Our target is a DUF3291 domain-containing protein from the bacterial phylum Chloroflexota, and we may be looking at just one domain of it.

Target sequence: MVQSVELYEPKPRIHVVTFFSLKRFTQTLAFMGLNMKIYKFARLQPGYYAGGIRGKWWNKQFYTYTVWEDRDAMLAFVNSEPHKKAIHRIMEFAGTGSCFSEFVSDSPPDWEVAETQLLKPTKYFVPSGIGDRRYR

The site combines a helical face running from Phe25 to Arg43, strand residues from Tyr49 to Gly55, and a loop carrying Trp57 and Trp58. Against it we place an 89-residue minibinder, which meets the target with two helices and a short C-terminal tail.

Starting binder: PDLFALMFILFAIYQAIVIIIARRLRKNRGGRKDRDDDDDDDDDDDDEDDDDDDDGSEEVRALMRIKEYIKALMEKLMERLEKEMAKQN

Predicted structure:
């Protein structure tokens, strides 16, 4: 479960879950530094409502979850220069299967929901050679 | 504070230990006794007097214990990092 949902108002919002599978284990700290920087920037943006990060660090698999009040707020963040710059650098670490899922929900962020949504990603950053990852 | 700095240090130590263990296991398993060749300056120094030919098994076990301790510390720091990053507006 994502932290910081103590006073969650049930309301349809835009949920974005991003999954990165890193190419090499040695890239982990560089990736996390960049990922944390852009996630901290996201938390300060207009329309950010909730979020968190999760890592299966020993498997080089990392998740970022953000919840936005509306699509315009999410798009403003996505199109911002700090986000564009961070993604450009992060894509160098992204291995096969790295993707994201965007969906509407009125429920608090939930990591089990996030993993389920990533079985049908909105877009792959790096197309999966396996096709569909098995849910775990 | 700098949880990332601490993680970076532990990560570097962990990776170094993994490499050392791998090299020790390769040496222990495939270590051939160097024969005294005319031009081999190394093997007469190392292996001939070290007839214990220690396979380093206890050293490897100690390194593995240290590795697991560092892994456990990193796991605790990872949990702290994830909790600190959870935020609702």
């Amino acid at each position: 479960m994502v932290q910081s949902v103590e006073l969650y108002e049930p309301k349809p919002r835009i949920h974005v879950v991003t999954f990165f599978s890193l190419k090499r284990f040695t890239q982990t700290l560089a990736f996390m530094g960049l990922n944390m920087k852009i996630y901290k920037f996201a938390r300060l943006q207009p329309g950010y409502y909730a979020g968190g990060i999760r890592g299966k660090w020993w498997n080089k698999q990392f998740y970022t979850y953000t919840v936005w009040e509306d699509r315009d707020a999410m798009l403003a963040f996505v199109n911002s220069e700090p986000h564009k710059k961070a993604i450009h650098r992060i894509m160098e670490f992204a291995g096969t299967g790295s993707c994201f899922s965007e969906f509407v929900s009125d429920s608090p962020p939930d990591w089990e929901v996030a993993e389920t949504q990533l079985l049908k990603p909105t877009k792959y950053f790096v197309p999966s050679g396996i096709g569909d990852r098995r849910y775990r | 504070p700098d949880l990332f700095a601490l993680m970076f240090i532990l990560f570097a130590i962990y990776q170094a230990i993994v490499i050392i263990i791998a090299r020790r296991l390769r040496k222990n398993r495939g270590g051939r006794k160097d024969r005294d060749d005319d031009d081999d300056d190394d093997d007469d120094d190392d292996d001939e007097d070290d007839d214990d030919d220690d396979d380093g098994s206890e050293e490897v076990r100690a390194l593995m214990r240290i590795k697991e301790y560092i892994k456990a510390l990193m796991e605790k720091l990872m949990e702290r990092l994830e909790k600190e990053m959870a935020k609702q507006n």

All the structures and outcomes we will see are model predictions, and none has been checked by experiment. Mutations are always in the binder, and each variant is built on, and compared with, the best design so far.

## Positions 78 and 81

We begin in the second helix with p.Met78Phe and p.Leu81Pro. Met78 lies against the target's Trp57 and Trp58, and Leu81 against its Met36 and Trp57. The pair is predicted to weaken binding greatly, and no reliable pose emerges. Proline lacks the backbone NH a helix needs, making it a natural suspect, though the phenylalanine may contribute.

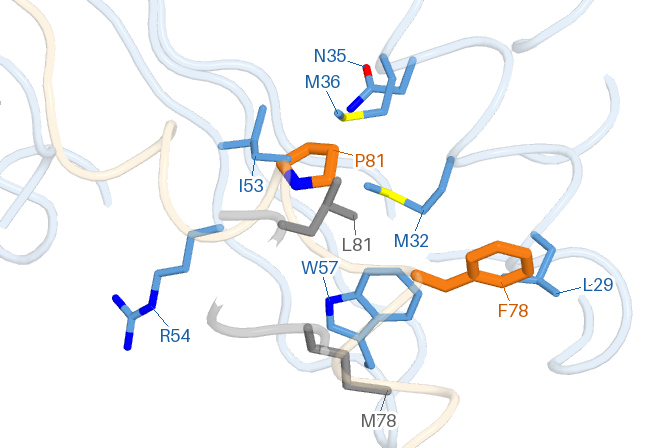
Mutations p.Met78Phe and p.Leu81Pro near the target's Met36 and Trp57, with old side chains gray, new ones orange and target residues blue. These views use one predicted model apiece and draw its polar contacts as dashes; the description keeps to bonds found in a majority of the models.

## Positions 81 and 86

Next, p.Leu81Met changes that same leucine, while p.Ala86Gly alters a tail residue that only grazes the target around Tyr39, Gly51 and Gly52. This variant is predicted to bind far worse and cannot be placed with confidence. Both replacements add flexibility, which may make the bound shape costlier to adopt.

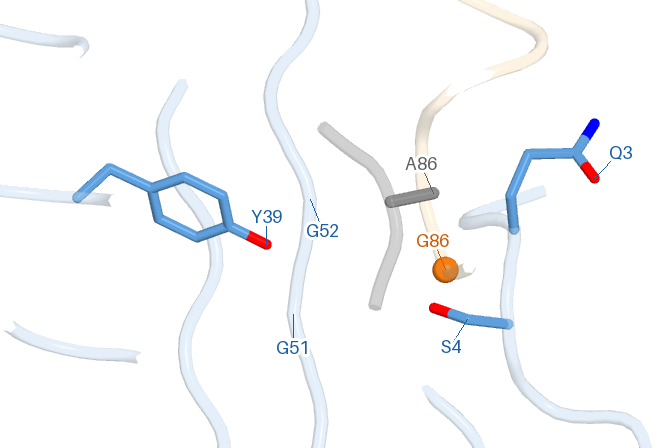
Mutation p.Ala86Gly beside the target's Tyr39, Gly51 and Gly52.

## Position 75

Binder Glu75 rests on the target's Trp58 and hydrogen-bonds to it. Reversing its charge with p.Glu75Lys is predicted to impair binding. Lysine still touches the ring, but the hydrogen bond is gone, the pose shifts, and binder Met78 leaves both target tryptophans. A positive side chain that cannot accept hydrogen bonds seems a poor match here.

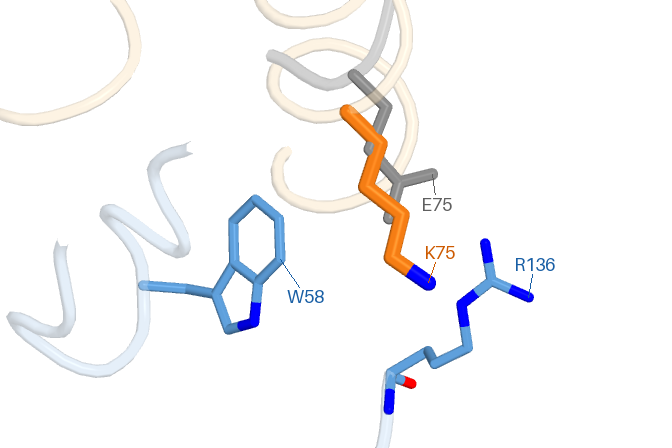
Mutation p.Glu75Lys with the target's Trp58 and Arg136.

## Positions 82 and 89

Now take p.Glu82Trp with p.Asn89Ile. Glu82 contacts the target's Ile53 and Arg54 and hydrogen-bonds to its Gly55 backbone; Asn89 touches target Tyr48 and pairs with Tyr49, backbone to backbone. Predicted binding is much weaker, with no dependable pose. Perhaps these polar surroundings do not suit large hydrophobic groups, but we cannot separate the two effects.

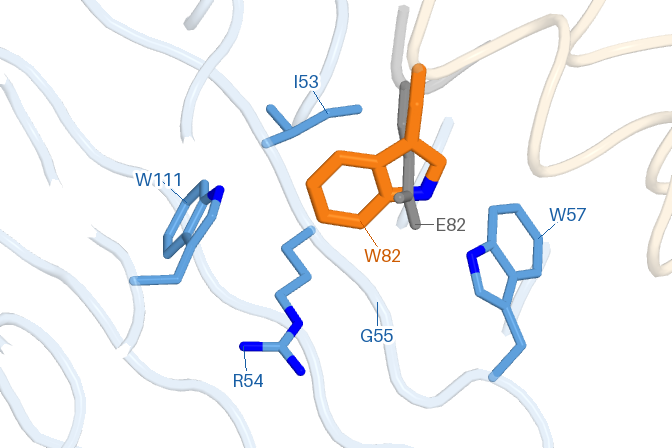
Mutation p.Glu82Trp near the target's Ile53, Arg54 and Gly55.

## Position 86

We return to Ala86, which hardly reaches the target, and try p.Ala86Trp. The mutation is predicted to strengthen binding. The indole ring settles against the target's Gly51, Gly52, Tyr65, Pro109 and Trp111, although binder Asn89 loses its packing with Tyr48. Glycines leave a strand's surface open, so a broad ring probably fills space that alanine left empty. We carry Trp86 forward.

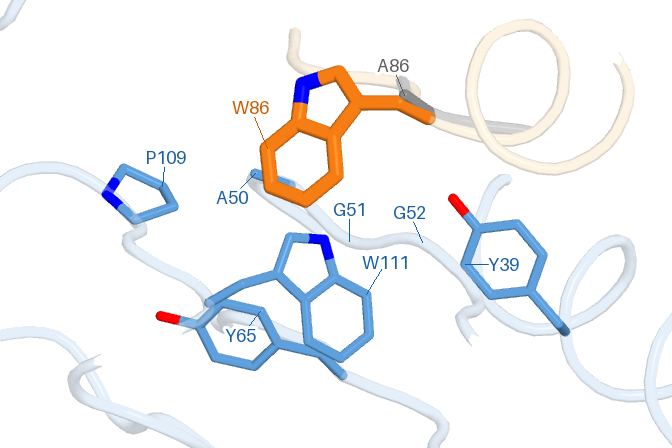
Mutation p.Ala86Trp among the target's Gly51, Gly52, Tyr65, Pro109 and Trp111.

## Positions 75 and 87

Here p.Glu75Phe replaces the hydrogen-bonding partner of target Trp58. Alongside it, p.Lys87Phe changes a residue that leans on the target's Arg43 and bonds through its backbone to Tyr48 and Gly51. Together they are predicted to impair binding severely, leaving the pose uncertain. Trading two charged residues for rings may sacrifice useful polar interactions.

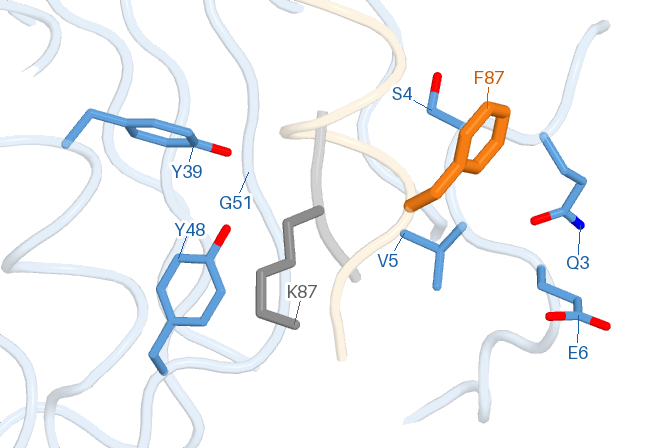
Mutation p.Lys87Phe near the target's Tyr39, Tyr48 and Gly51.

## Positions 4 and 11

Over in the first helix, we have p.Phe4Leu and p.Phe11Thr. Phe4 covers the target's Leu29, Met32, Gly33 and Met36, while Phe11 meets its Phe25 and Leu29. This variant is predicted to bind better, and both mutations stay.

Leu4 now touches target Met36 and Trp57, and Thr11 touches Thr28 and Leu29. Binder Phe8 gains the target's Met32, and binder Tyr14 and Val18 reach its Phe25. Smaller side chains may let the helix seat more comfortably, even though Glu75 and Glu82 in the second helix lose their hydrogen bonds to Trp58 and Gly55.

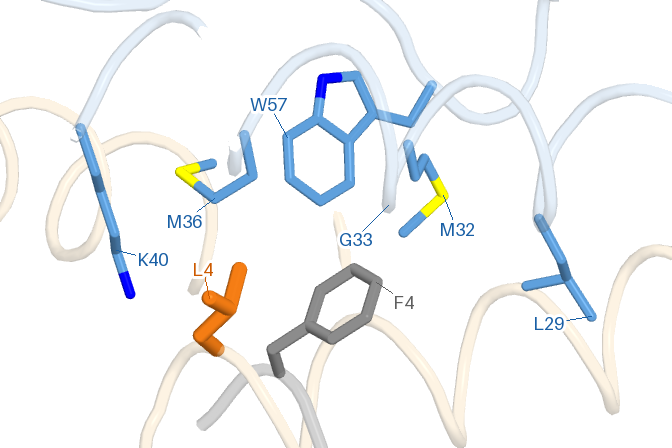
Mutation p.Phe4Leu with the target's Met32, Met36 and Trp57.

## Position 81

Binder Leu81 now only brushes target Trp57. What about p.Leu81Phe? The prediction is weaker binding. The ring reaches the target's Met32, while binder Lys87 loses its packing with Tyr48. The extra bulk may nudge the tail, and a new contact evidently need not bring a net gain.

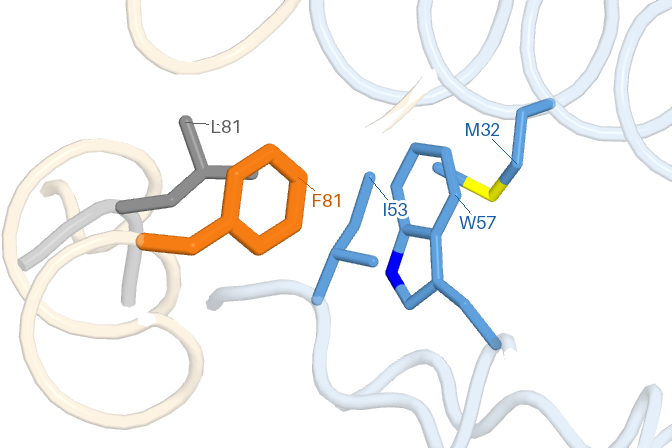
Mutation p.Leu81Phe near the target's Met32, Ile53 and Trp57.

## Positions 78 and 86

In this variant, p.Met78Tyr changes a residue lying against the target's Ile53 and Trp57, and p.Trp86Phe shrinks the ring beside its Tyr65, Pro109 and Trp111. Binding is predicted to be far worse, and no trustworthy pose is found. Phenylalanine may underfill the space, or a ring at 78 may crowd the target's loop.

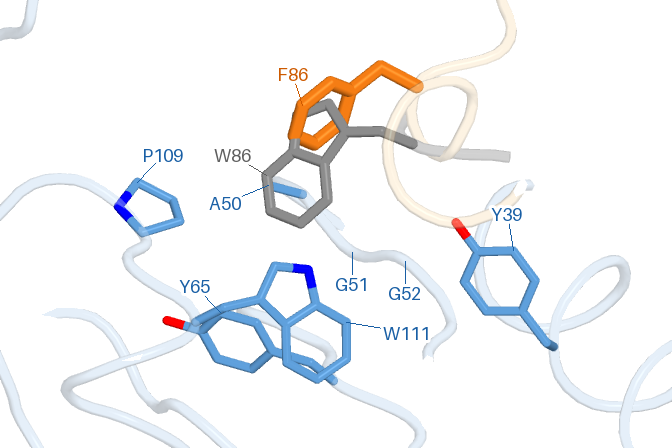
Mutation p.Trp86Phe among the target's Tyr65, Pro109 and Trp111.

## Positions 82 and 89 again

By now binder Glu82 forms a salt bridge with target Arg54, and Asn89 hydrogen-bonds to the backbones of target Tyr48 and Tyr49. Combining p.Glu82Leu with p.Asn89Gln is predicted to weaken binding sharply. The binder adopts a different pose, with Leu82 against the target's Met1, Met36 and Ile53, and Gln89 just skimming Lys40. Losing those polar anchors plausibly explains the move.

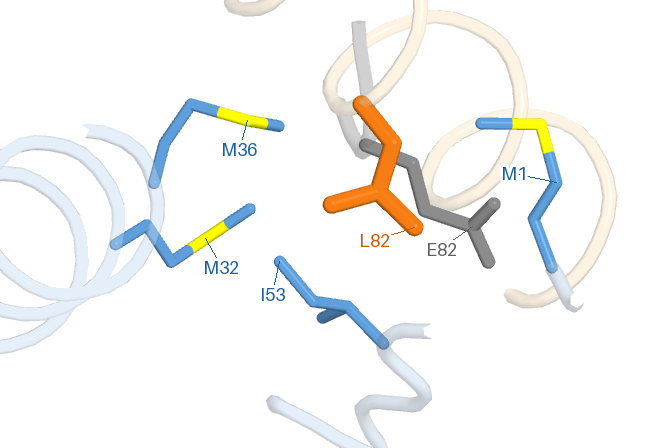
Mutation p.Glu82Leu with the target's Met1, Met36 and Ile53.

## Positions 4 and 87

Consider p.Leu4Met, at a residue touching the target's Met36 and Trp57, plus p.Lys87Glu, where the tail holds its Arg43, Tyr48 and Gly51. The predicted result is much worse binding. Met4 keeps its partners and adds target Ile53, but Glu87 loses its backbone bonds and merely grazes Ser4. That points toward the tail, although glutamate might have been expected to suit a nearby arginine.

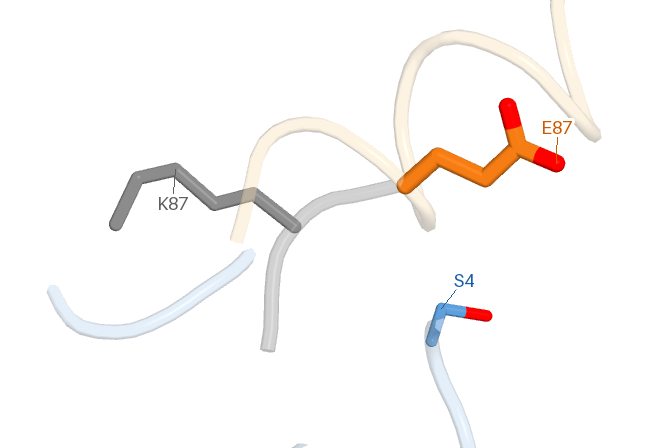
Mutation p.Lys87Glu beside the target's Ser4.

## Positions 75 and 87 again

Now p.Glu75Asp shortens the side chain resting on target Trp58, and p.Lys87Phe again replaces the lysine beside target Arg43 and Tyr48. The variant is predicted to bind worse. Phe87 preserves the lysine's contacts, backbone bonds included, whereas Asp75 scarcely reaches Trp58. Binder Phe8 and Thr11 also lose contacts with the target's helix. Aspartate may simply be too short, though it is not tested alone.

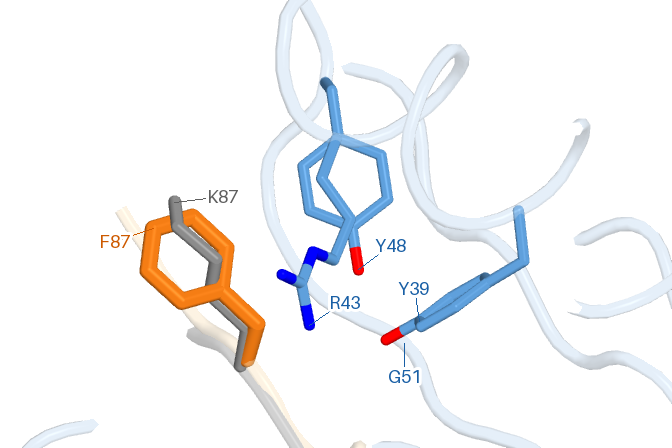
Mutation p.Lys87Phe with the target's Arg43, Tyr48 and Gly51.

## Positions 4 and 85

Both p.Leu4Asp and p.Met85Asp alter neighbors of target Met36. Leu4 also touches Trp57, while Met85 touches Ile53 and bonds through its backbone to Tyr39 and Arg43. We see a large predicted loss of binding. The pose shifts, Asp4 retains only Met36, and Asp85 ends up loosely beside the target's N-terminus. Burying carboxylates against hydrophobic residues is probably too costly.

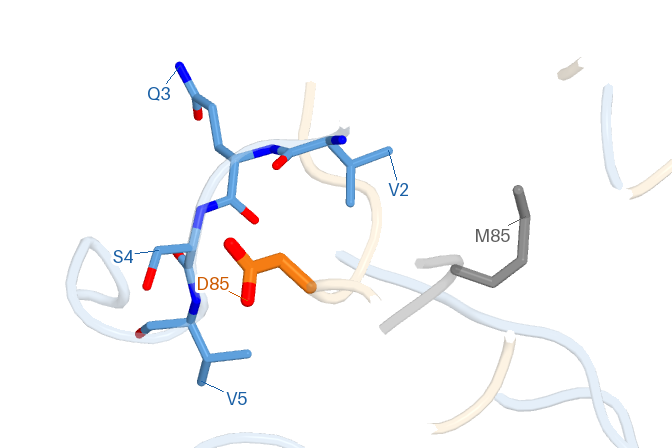
Mutation p.Met85Asp near the target's Gln3, Ser4 and Val5.

## Position 74

Binder Met74 lies against both Trp57 and Trp58 of the target. Removing its side chain with p.Met74Gly is predicted to impair binding. Glycine makes a backbone hydrogen bond to Trp57, but the packing disappears, and binder Leu4 leaves that tryptophan too. Methionine likely helps both by covering the rings and by favoring a helix.

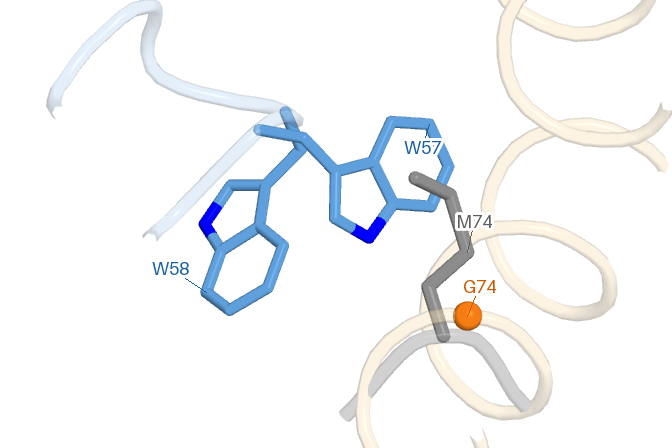
Mutation p.Met74Gly next to the target's Trp57 and Trp58.

## Positions 4 and 89

We pair p.Leu4Asn, facing the target's Met36 and Trp57, with p.Asn89His, at the residue bonded to its Tyr48 and Tyr49. Predicted binding drops steeply, and the binder's placement is unresolved. Asparagine may be too polar for the hydrophobic patch, or histidine may disturb the tail's hydrogen bonds.

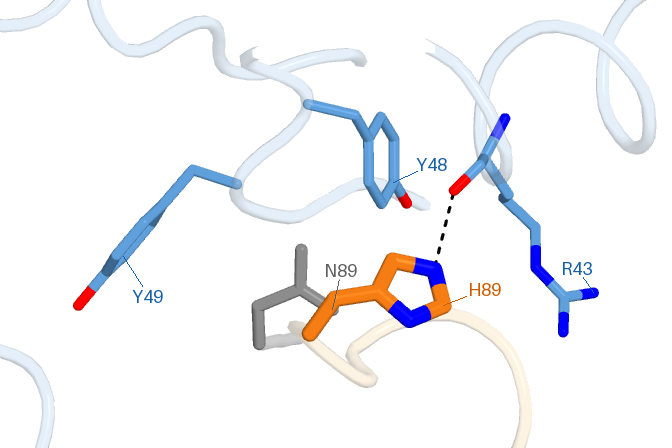
Mutation p.Asn89His near the target's Arg43, Tyr48 and Tyr49.

## Positions 7 and 8

Binder Met7 touches target Trp57, and Phe8 spans the target's Leu29, Met32 and Gly33. With p.Met7Ile and p.Phe8Arg, the design is predicted to bind worse. Ile7 keeps Trp57, but Arg8 holds only Leu29, and other first-helix contacts fall away. A charged chain is probably a poor substitute for a ring on this oily face.

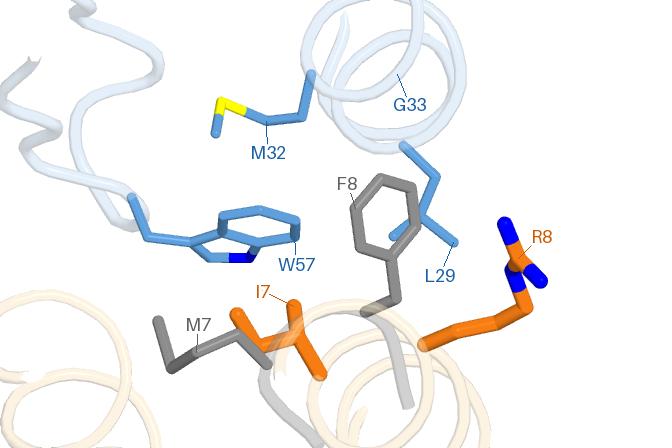
Mutations p.Met7Ile and p.Phe8Arg with the target's Leu29, Met32 and Trp57.

## Position 75 again

Binder Glu75 still rests on target Trp58, and p.Glu75Gln removes its charge while preserving its length. Predicted binding is essentially unchanged. Glutamine makes the same contact, suggesting that reach and a polar, hydrogen-bond-accepting tip matter more than negative charge. We keep Glu75.

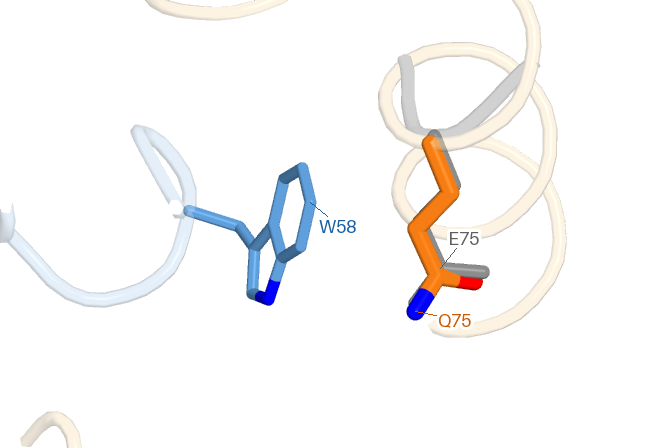
Mutation p.Glu75Gln beside the target's Trp58.

## Positions 69 and 78

Here p.Tyr69Arg changes a residue with no steady target contact, and p.Met78Glu changes the one against the target's Ile53 and Trp57. The pair is predicted to improve binding, and we keep both.

Glu78 lies along target Arg54 and Gly55, hydrogen-bonding to the Gly55 backbone and to Trp57. Binder Glu82 gains a hydrogen bond to target Trp111, while some first-helix contacts are lost. A carboxylate can accept hydrogen bonds at this strand edge far better than methionine or an aromatic ring, which may explain the gain. Arg69 still makes no steady contact, but it could act indirectly.

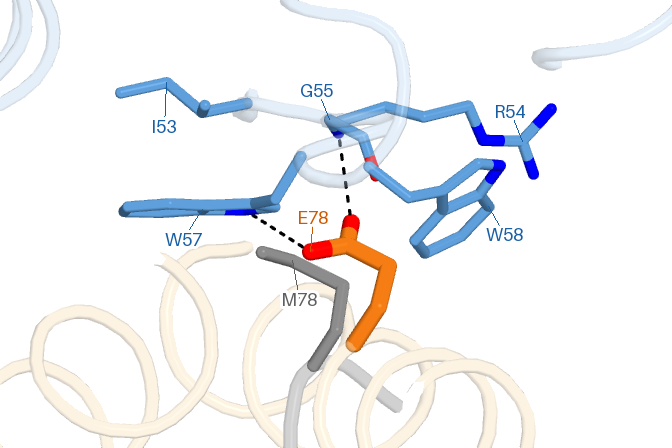
Mutation p.Met78Glu with the target's Arg54, Gly55 and Trp57.

## What this target wants

That variant is the best overall, carrying p.Phe4Leu, p.Phe11Thr, p.Tyr69Arg, p.Met78Glu and p.Ala86Trp. It is predicted to bind far better than the starting design, with a confidently modelled interface.

Final binder: PDLLALMFILTAIYQAIVIIIARRLRKNRGGRKDRDDDDDDDDDDDDEDDDDDDDGSEEVRALMRIKERIKALMEKLEERLEKEMWKQN

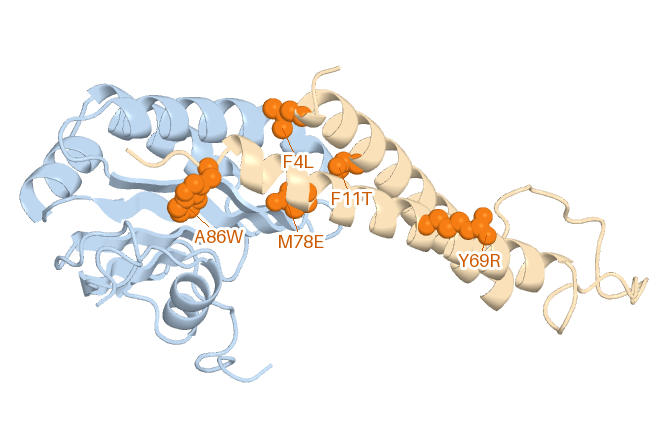
The final complex, with the target pale blue, the binder pale orange and side chains that differ from the start as orange spheres.

The predictions favor a tryptophan at binder position 86, spread over the target's Gly51 and Gly52 and reaching Tyr65, Pro109 and Trp111. That is the one gain we can assign to a single mutation. They also favor hydrophobic cover for the target's helical face and tryptophan loop, supplied by the binder's Leu4, Met7, Phe8, Met74 and Met85, with a small threonine at 11 and a long polar residue at 75.

Near target Arg54 and Gly55, the preference is for glutamates at binder positions 78 and 82. The binder's tail, with Lys87 and Asn89, does best when it keeps its backbone bonds to the target's Tyr48, Tyr49 and Gly51.

On its own, glycine at 74, lysine at 75 or phenylalanine at 81 is predicted to weaken binding. Paired mutations give less certain warnings, but they argue against proline in the second helix, rings at 78, hydrophobic residues at 82, and polar or charged side chains at 4, 8 and 85.